# A nanobody against a four helix bundle protein

The starting design is a nanobody that rests its CDR3 loop against the helices of its target, a four helix bundle protein, while CDR1 and CDR2 sit by a helix end and the adjoining loop.

Target sequence: MHGENPLRTRRKQFALRVMKLVDALPNTRAGDVIGRQVLRAATSVGANYRAAKRGRSRAEFCAKLGIVEEACDECSYWLELLCESGMVAAEALDDLMREANEVTAMVVASIRTARD

Starting nanobody: QVKLQESGGGLVQPGGSLRLSCASSVPMDDVVAMGWYRQAPGKQRELVAGIFSYGDGDYADSVKGRFTISRDDAKNTVFLQMNSLTTEDTAVYYCNAFVAIDYRAEDYWGQGTQVTVSS

Computed backbone of the complex, before any changes:
Amino acid sequence: MHGENPLRTRRKQFALRVMKLVDALPNTRAGDVIGRQVLRAATSVGANYRAAKRGRSRAEFCAKLGIVEEACDECSYWLELLCESGMVAAEALDDLMREANEVTAMVVASIRTARD
Amino acid sequence: QVKLQESGGGLVQPGGSLRLSCASSVPMDDVVAMGWYRQAPGKQRELVAGIFSYGDGDYADSVKGRFTISRDDAKNTVFLQMNSLTTEDTAVYYCNAFVAIDYRAEDYWGQGTQVTVSS
Repeated sequence: MHGENPLRTRRKQFALRVMKLVDALPNTRAGDVIGRQVLRAATSVGANYRAAKRGRSRAEFCAKLGIVEEACDECSYWLELLCESGMVAAEALDDLMREANEVTAMVVASIRTARD
Repeated sequence: QVKLQESGGGLVQPGGSLRLSCASSVPMDDVVAMGWYRQAPGKQRELVAGIFSYGDGDYADSVKGRFTISRDDAKNTVFLQMNSLTTEDTAVYYCNAFVAIDYRAEDYWGQGTQVTVSS
């Protein structure tokens, strides 16, 4: 109950779900390129959020959260391409897209709070 | 529910010392920064000292060299050691924590503890 931070678990679950998605992509040049990009972005979200929490100032916290926001936005873009290209059915992406959007919204709110 | 509990305030003579404590209800892994603010009657609340997860303490000019902020992560607690107190230090001291949970970051405040320095 107290050994694992629920927030840390959520970050890992998102990246792990993207890994599973990437493993299922078609073995094509487009699938390979987009798969690498979305996976890099998805793993960057959690890693950079963890780094932001260890910042030495509010300004550093905001700067690192900006990187998280960019990674979230990038994830959303690559997931949209997977859907619009027909490589992945929209139904398979609905939950991942929702999670990416929710994380983005929370990060934006946190940046605003930190600047105040 | 983030809760902060201050303790250690009181009445002290000029030149004396006090140690304030602030215990956090959440693990320090979730606490980006903690610090102390104070508010004297008729004045605005002002930052006294702050400490970040991997930073040294940061201090208001008026308390540098006299006050030391520190944290004990095992106890989820931040301390303010106040030495060489003067009547100008008389105020209500508030603990503040900047907590980041679930990609959100928010400031939380304690109820305050009175410090009175009088001869």

Both chains are numbered sequentially, without an antibody numbering scheme. In CDR3, binder Y103 lies among target R11, V45, Y49, V103, M106 and V107. Binder V32, F98, A100 and A105 gather around target F61, and binder D30, D102 and D107 form salt bridges with target K53, R10 and R58, respectively.

All structures here, and all judgments of how a change affects binding, are computed rather than measured. Each variant is built from and compared with the template, the best design so far.

## S to H at position 53, Y to W at 54, D to Q at 56

What do these three CDR2 changes do together? The model rates the variant less likely to bind. In the template, binder S53 hydrogen-bonds to the backbone of target K53, binder Y54 lies against and hydrogen-bonds to target R54, and binder D56 has no steady partner. The variant cannot be placed reliably, and no single change can be blamed. The template stays.

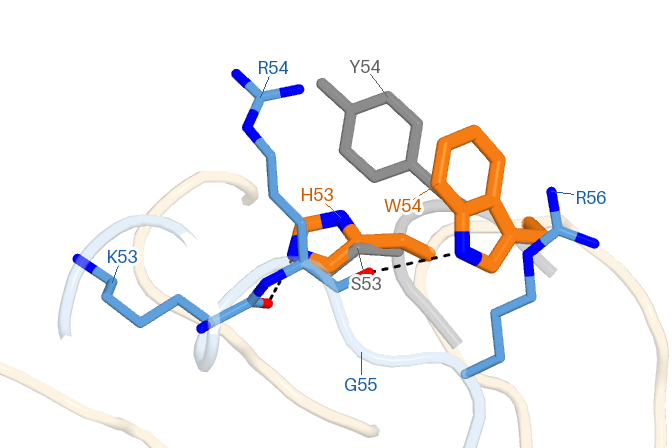
Binder S to H at position 53 and Y to W at 54, with old side chains gray, new ones orange, and target K53, R54, G55 and R56 blue. Each close-up shows one of several predicted models, with close polar atoms joined by dashes; the text counts only contacts that most of the models share.

## R to I at position 104

How does isoleucine fare at this CDR3 position? By the model, binding is about as likely as before, so the template stands. Both side chains lie against target M106, suggesting that the charge matters little. The backbone hydrogen bond to target S110 goes, and binder A100 replaces binder S53 as a hydrogen-bond partner of target K53.

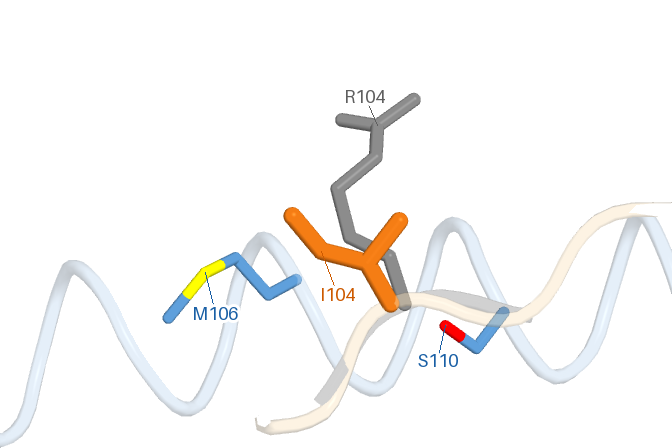
Binder R to I at position 104, beside target M106 and S110.

## Y to R at position 103

What follows when arginine replaces this CDR3 tyrosine? Binding becomes far less likely, by the model, and the change is dropped. The tyrosine ring occupies a largely hydrophobic pocket that includes target V45, Y49, V103, M106 and V107. The variant has no dependable placement, plausibly because a charge is costly to bury there.

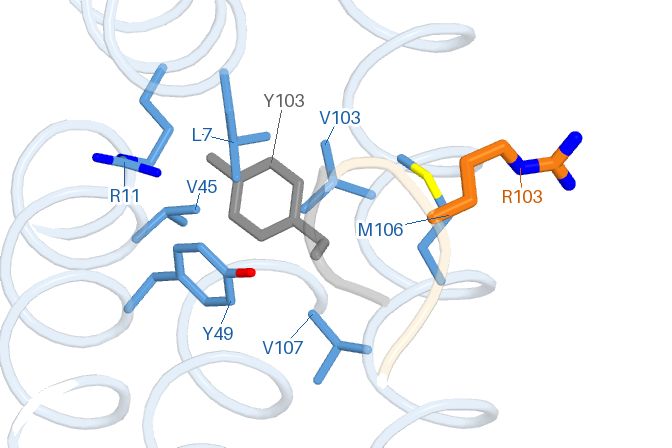
Binder Y to R at position 103, laid onto the template's pose among target R11, V45, Y49 and M106.

## Y to G at position 54

What happens without this CDR2 side chain? The model finds the variant more likely to bind, and it becomes the template. The tyrosine's contacts with target R54 give way to a hydrogen bond between the backbones of binder G54 and target G55. Binder A100 also gains a backbone hydrogen bond to target Y49. Glycine probably lets the two loops approach more closely.

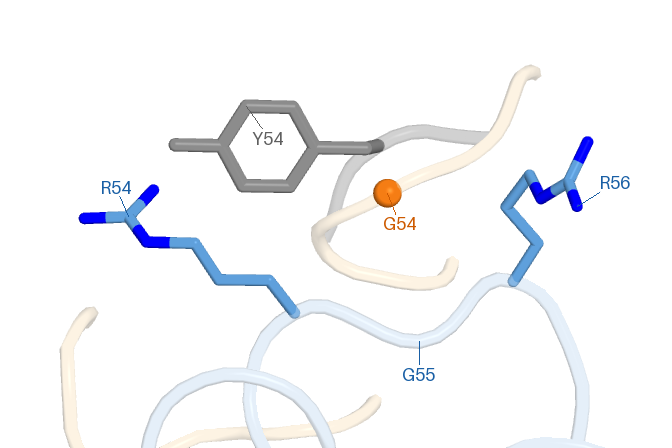
Binder Y to G at position 54, beside target R54, G55 and R56.

## A to S at position 100, Y to F at 103, E to G at 106

How does CDR3 respond to these three changes? The variant is far more likely to bind, by the model, and all three enter the template. Binder S100 keeps the backbone bond to target Y49 and adds a side-chain hydrogen bond to it. It stays against target F61, while packing against target K53 passes to binder V32. Binder F103 keeps the pocket contacts and also reaches target V68. Binder position 106 only grazes target T113, before and after. This variant alone cannot divide the credit.

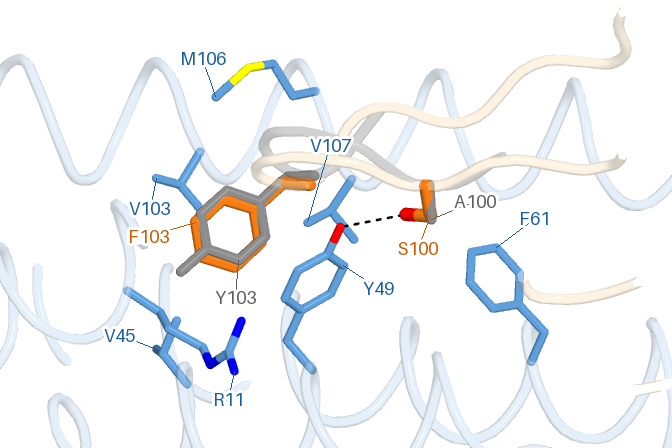
Binder A to S at position 100 and Y to F at 103, with target V45, Y49, F61 and M106.

## S to G at position 100

What does glycine do here in CDR3? It leaves the nanobody far less likely to bind in the model, so serine stays. Serine hydrogen-bonds to target Y49 and rests against target F61, whereas the variant finds no reliable position. Losing the hydroxyl and loosening the loop may both contribute.

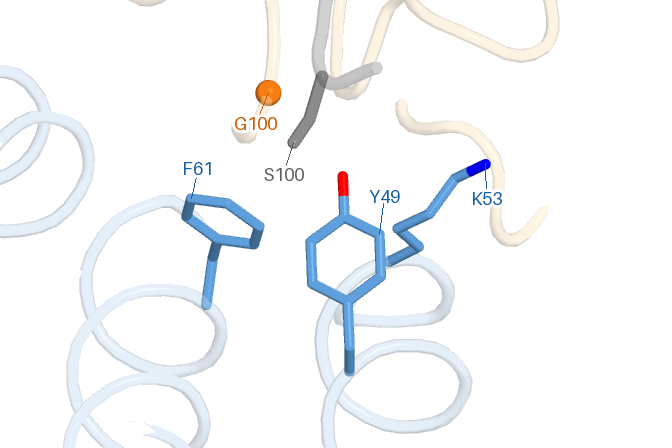
Binder S to G at position 100, near target Y49, K53 and F61.

## V to I at position 31, R to I at 104, D to N at 107

What comes of combining these CDR1 and CDR3 changes? By the model, the variant is less likely to bind, and it is set aside. Binder position 31 has no steady contact either way, and position 104 still meets target M106. Neutral binder N107 cannot keep the salt bridge to target R58, and binder V32 and A105 lose packing against target K53 and F61, respectively. The missing bridge is a plausible cause, though it is not isolated.

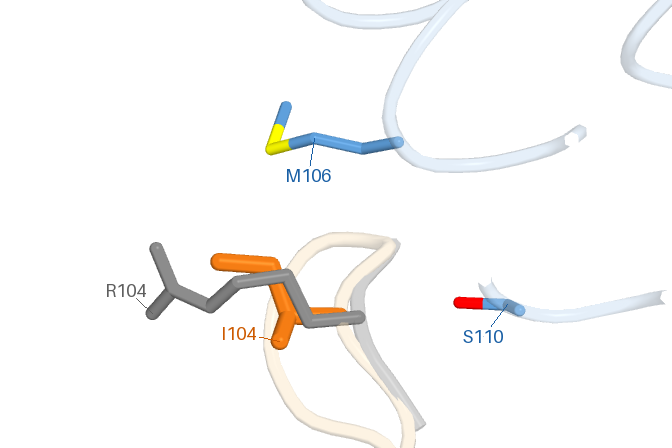
Binder R to I at position 104, with target M106 and S110.

## D to K at position 102

What does reversing this CDR3 charge do? The model makes binding far less likely, and aspartate is retained. Binder D102 lies against target R10, hydrogen-bonds to its backbone, and uses its own backbone to bond with target Y49. Lysine merely brushes target Y49 and M106. A positive side chain is probably unwelcome beside the target's arginine.

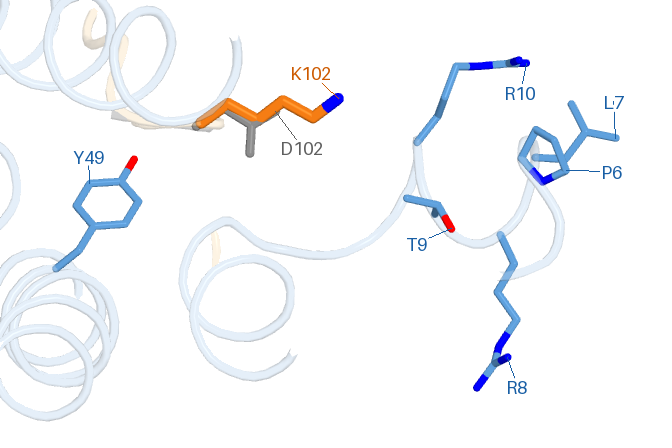
Binder D to K at position 102, near target L7, R8, R10 and Y49.

## F to R at position 103

How does arginine compare with phenylalanine here? The variant is far less likely to bind, by the model, and is discarded. The ring's pocket contacts give way to an uncertain placement, as when arginine replaces tyrosine. This again suggests that the pocket resists a buried charge.

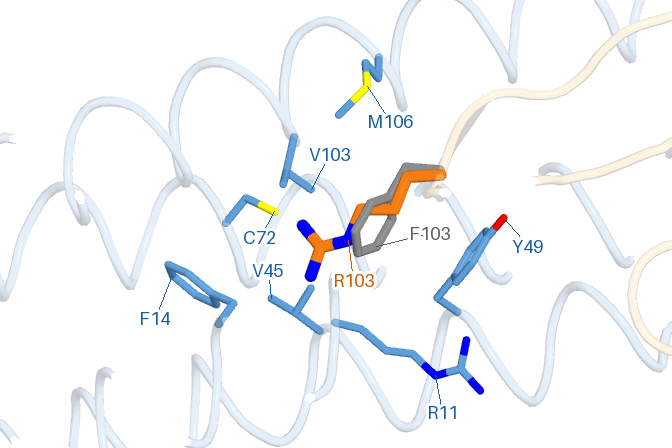
Binder F to R at position 103, laid onto the template's pose among target F14, V45, Y49 and V103.

## F to Y at position 98

What does a hydroxyl on this CDR3 ring do? Binding is far less likely according to the model, so phenylalanine remains. Tyrosine still meets target F61 and A114, and adds hydrogen bonds to target T113 and the backbone of target S110 and A114. However, packing against target R58 disappears, and binder S100 and I101 lose their backbone bonds to target Y49. Accommodating the hydroxyl may pull the loop out of position.

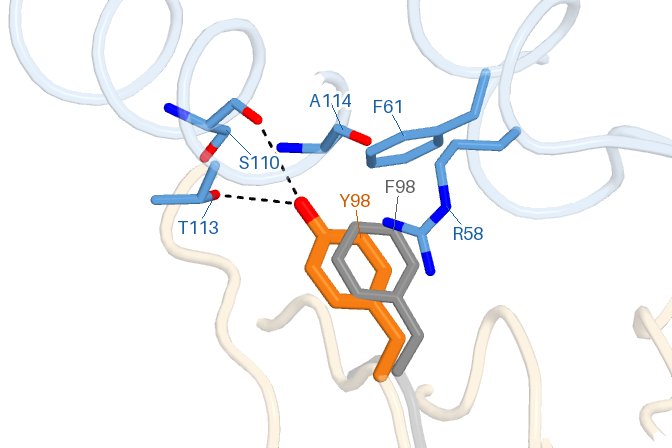
Binder F to Y at position 98, among target R58, F61, S110, T113 and A114.

## F to Y at position 103

What if this position returns to tyrosine? The model sees binding as about equally likely, and the template keeps phenylalanine. Both rings make the same contacts, including target V68. The pocket appears indifferent to the hydroxyl, so the earlier three-change gain probably arises elsewhere.

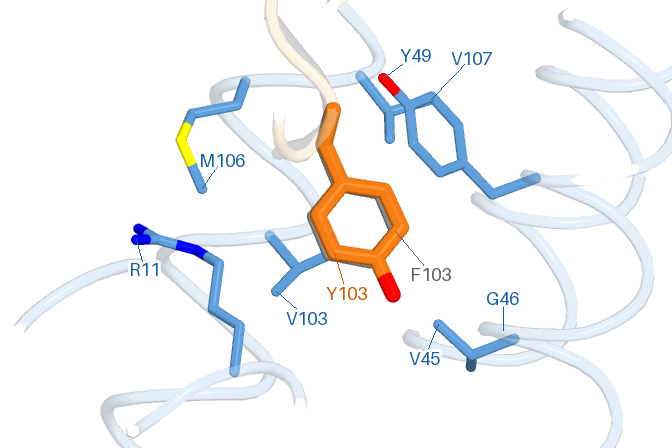
Binder F to Y at position 103, among target V45, G46, Y49 and V107.

## F to M at position 103

How does a flexible hydrophobic chain compare with the ring? By the model, methionine makes the nanobody far less likely to bind, and it is not kept. Most pocket contacts survive, but that with target V45 goes, and binder D102 no longer lies against target R10. The pocket seems to need the breadth and rigidity of an aromatic ring as well as hydrophobicity.

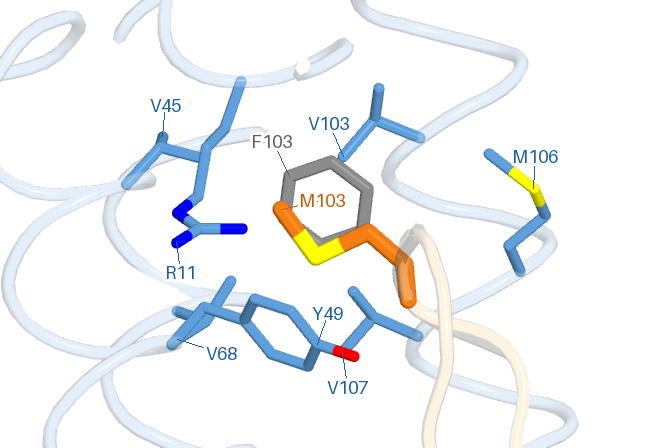
Binder F to M at position 103, among target V45, Y49, V68 and M106.

## S to G at position 53

What does another glycine do in CDR2? The variant is less likely to bind, by the model, so serine stays. Serine only skims target K53, R54 and G55, and glycine skims the latter two. These faint contacts do not explain the result, though consecutive glycines may leave the loop too flexible.

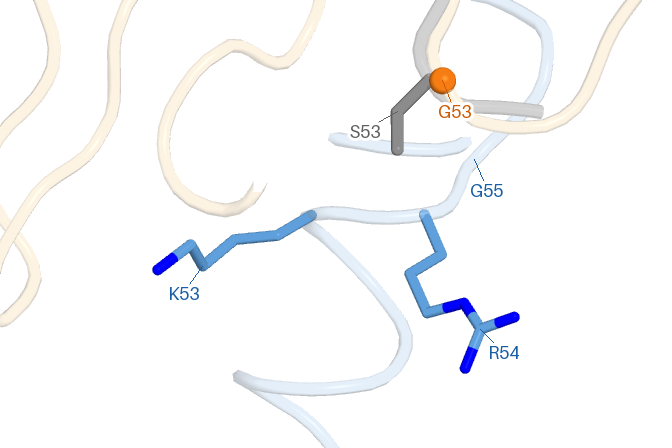
Binder S to G at position 53, beside target K53, R54 and G55.

## F to Y at positions 98 and 103, R to Q at 104

How do these CDR3 changes combine? The model judges the variant far less likely to bind, and none is kept. Binder Y98 gains hydrogen bonds to target T113 and A114 but leaves target R58. Binder Y103 loses target V68, while binder Q104 still meets target M106. Binder D107 also loses its salt bridge, and binder A105 its packing against target F61 and S110. Position 98 is the likeliest cause, since that change alone does similar harm.

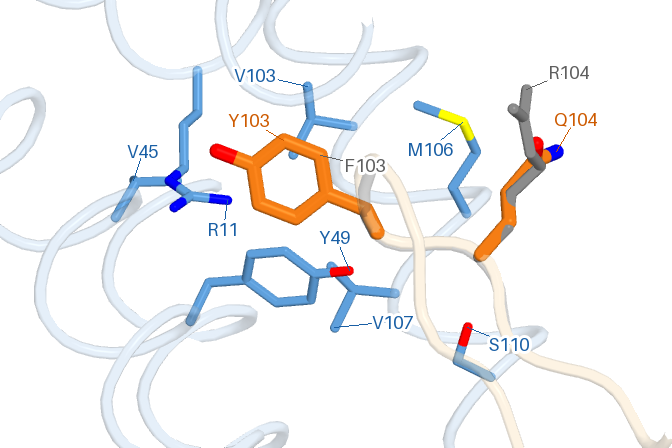
Binder F to Y at position 103 and R to Q at 104, with target Y49, M106, V107 and S110.

## D to Y at position 30, F to N at 52, S to F at 100

What happens with a change in each CDR? Binding becomes far less likely in the model, and the template holds. The replaced side chains supply, in order, the salt bridge to target K53, packing along target G55 to R58, and a hydrogen bond to target Y49. The variant has no trustworthy placement, and any of the changes could be responsible.

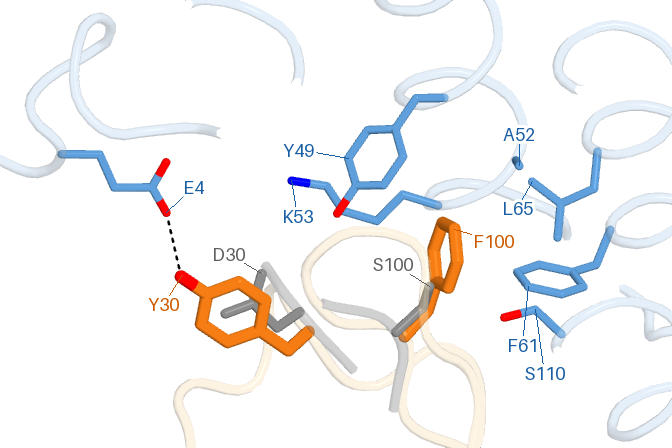
Binder D to Y at position 30 and S to F at 100, near target Y49, K53 and F61.

## S to N at position 53

What does asparagine do at this CDR2 position? The variant is about as likely to bind as the template, by the model, and is not adopted. Serine's glancing contacts become a hydrogen bond to the backbone of target K53. At the interface edge, that bond may simply replace one to water.

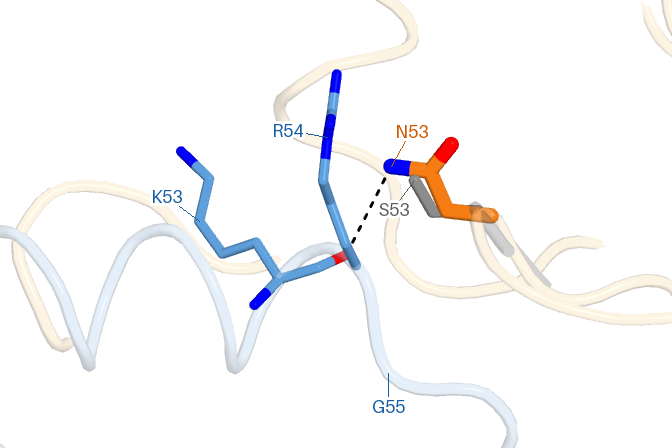
Binder S to N at position 53, beside target K53, R54 and G55.

## S to A at position 100

What if the original alanine returns? By the model, the nanobody is far less likely to bind, so serine remains. Alanine lies against target K53 and F61 but loses the hydrogen bonding to target Y49. Binder D102 also loses its bond to that tyrosine, and binder F103 its contact with target V68. The serine hydroxyl appears to organize the loop, and probably accounts for much of the earlier three-change gain.

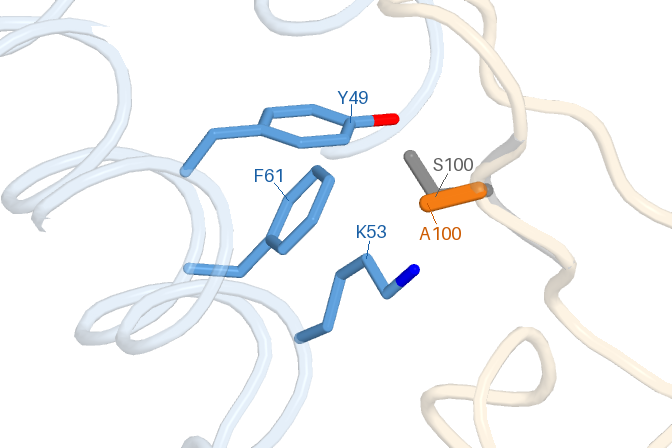
Binder S to A at position 100, near target Y49, K53 and F61.

## S to Y at position 53

How does a large ring fare here in CDR2? The modelled likelihood of binding is essentially unchanged, and the template stays. Tyrosine lies against target R54, which serine only skims, and binder D102 picks up target L7. This position seems to have room for bulk without rewarding it.

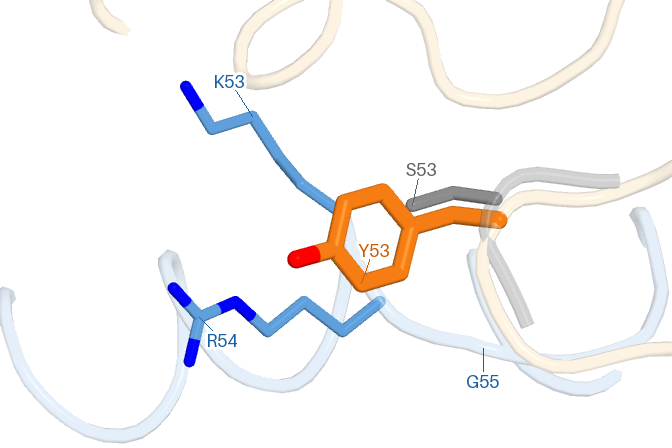
Binder S to Y at position 53, beside target K53, R54 and G55.

## The final design

The best design overall carries Y to G at position 54, A to S at 100, Y to F at 103 and E to G at 106. By the model, it is far more likely to bind than the start, and its interface is predicted with moderate confidence.

Final nanobody: QVKLQESGGGLVQPGGSLRLSCASSVPMDDVVAMGWYRQAPGKQRELVAGIFSGGDGDYADSVKGRFTISRDDAKNTVFLQMNSLTTEDTAVYYCNAFVSIDFRAGDYWGQGTQVTVSS

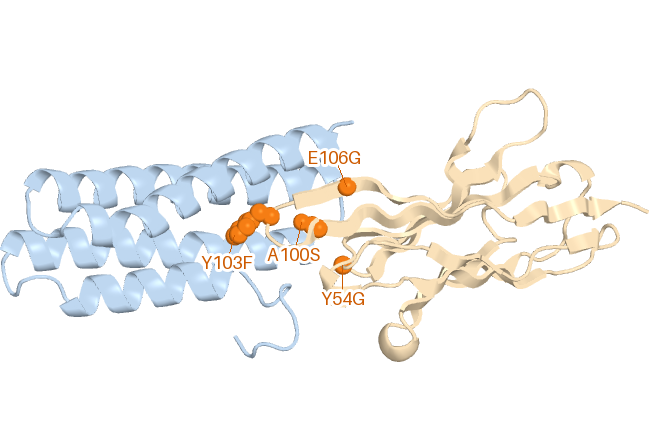
The whole final complex, with the target pale blue, the binder pale orange, and side chains that differ from the start as orange spheres.

## What this target wants from a binder

The predictions favor an interface carried by CDR3. Binder position 103 needs an aromatic ring, F or Y, in the hydrophobic pocket. Position 100 does best with serine, which joins the neighboring backbone in hydrogen-bonding to target Y49. Position 98 prefers phenylalanine against target R58, F61 and A114.

Around this core, the predictions favor aspartate at binder position 102, beside target R10. The salt bridges from binder D30 and D107 to target K53 and R58 look worth keeping, as does binder F52 along the target loop, although none is tested alone. Glycine suits binder position 54, while position 53 accepts S, N or Y.

The changes to avoid in the binder, by the model, are arginine or methionine at 103, glycine or alanine at 100, lysine at 102, glycine at 53, and tyrosine at 98, whose new hydrogen bonds come with the loss of others to target Y49.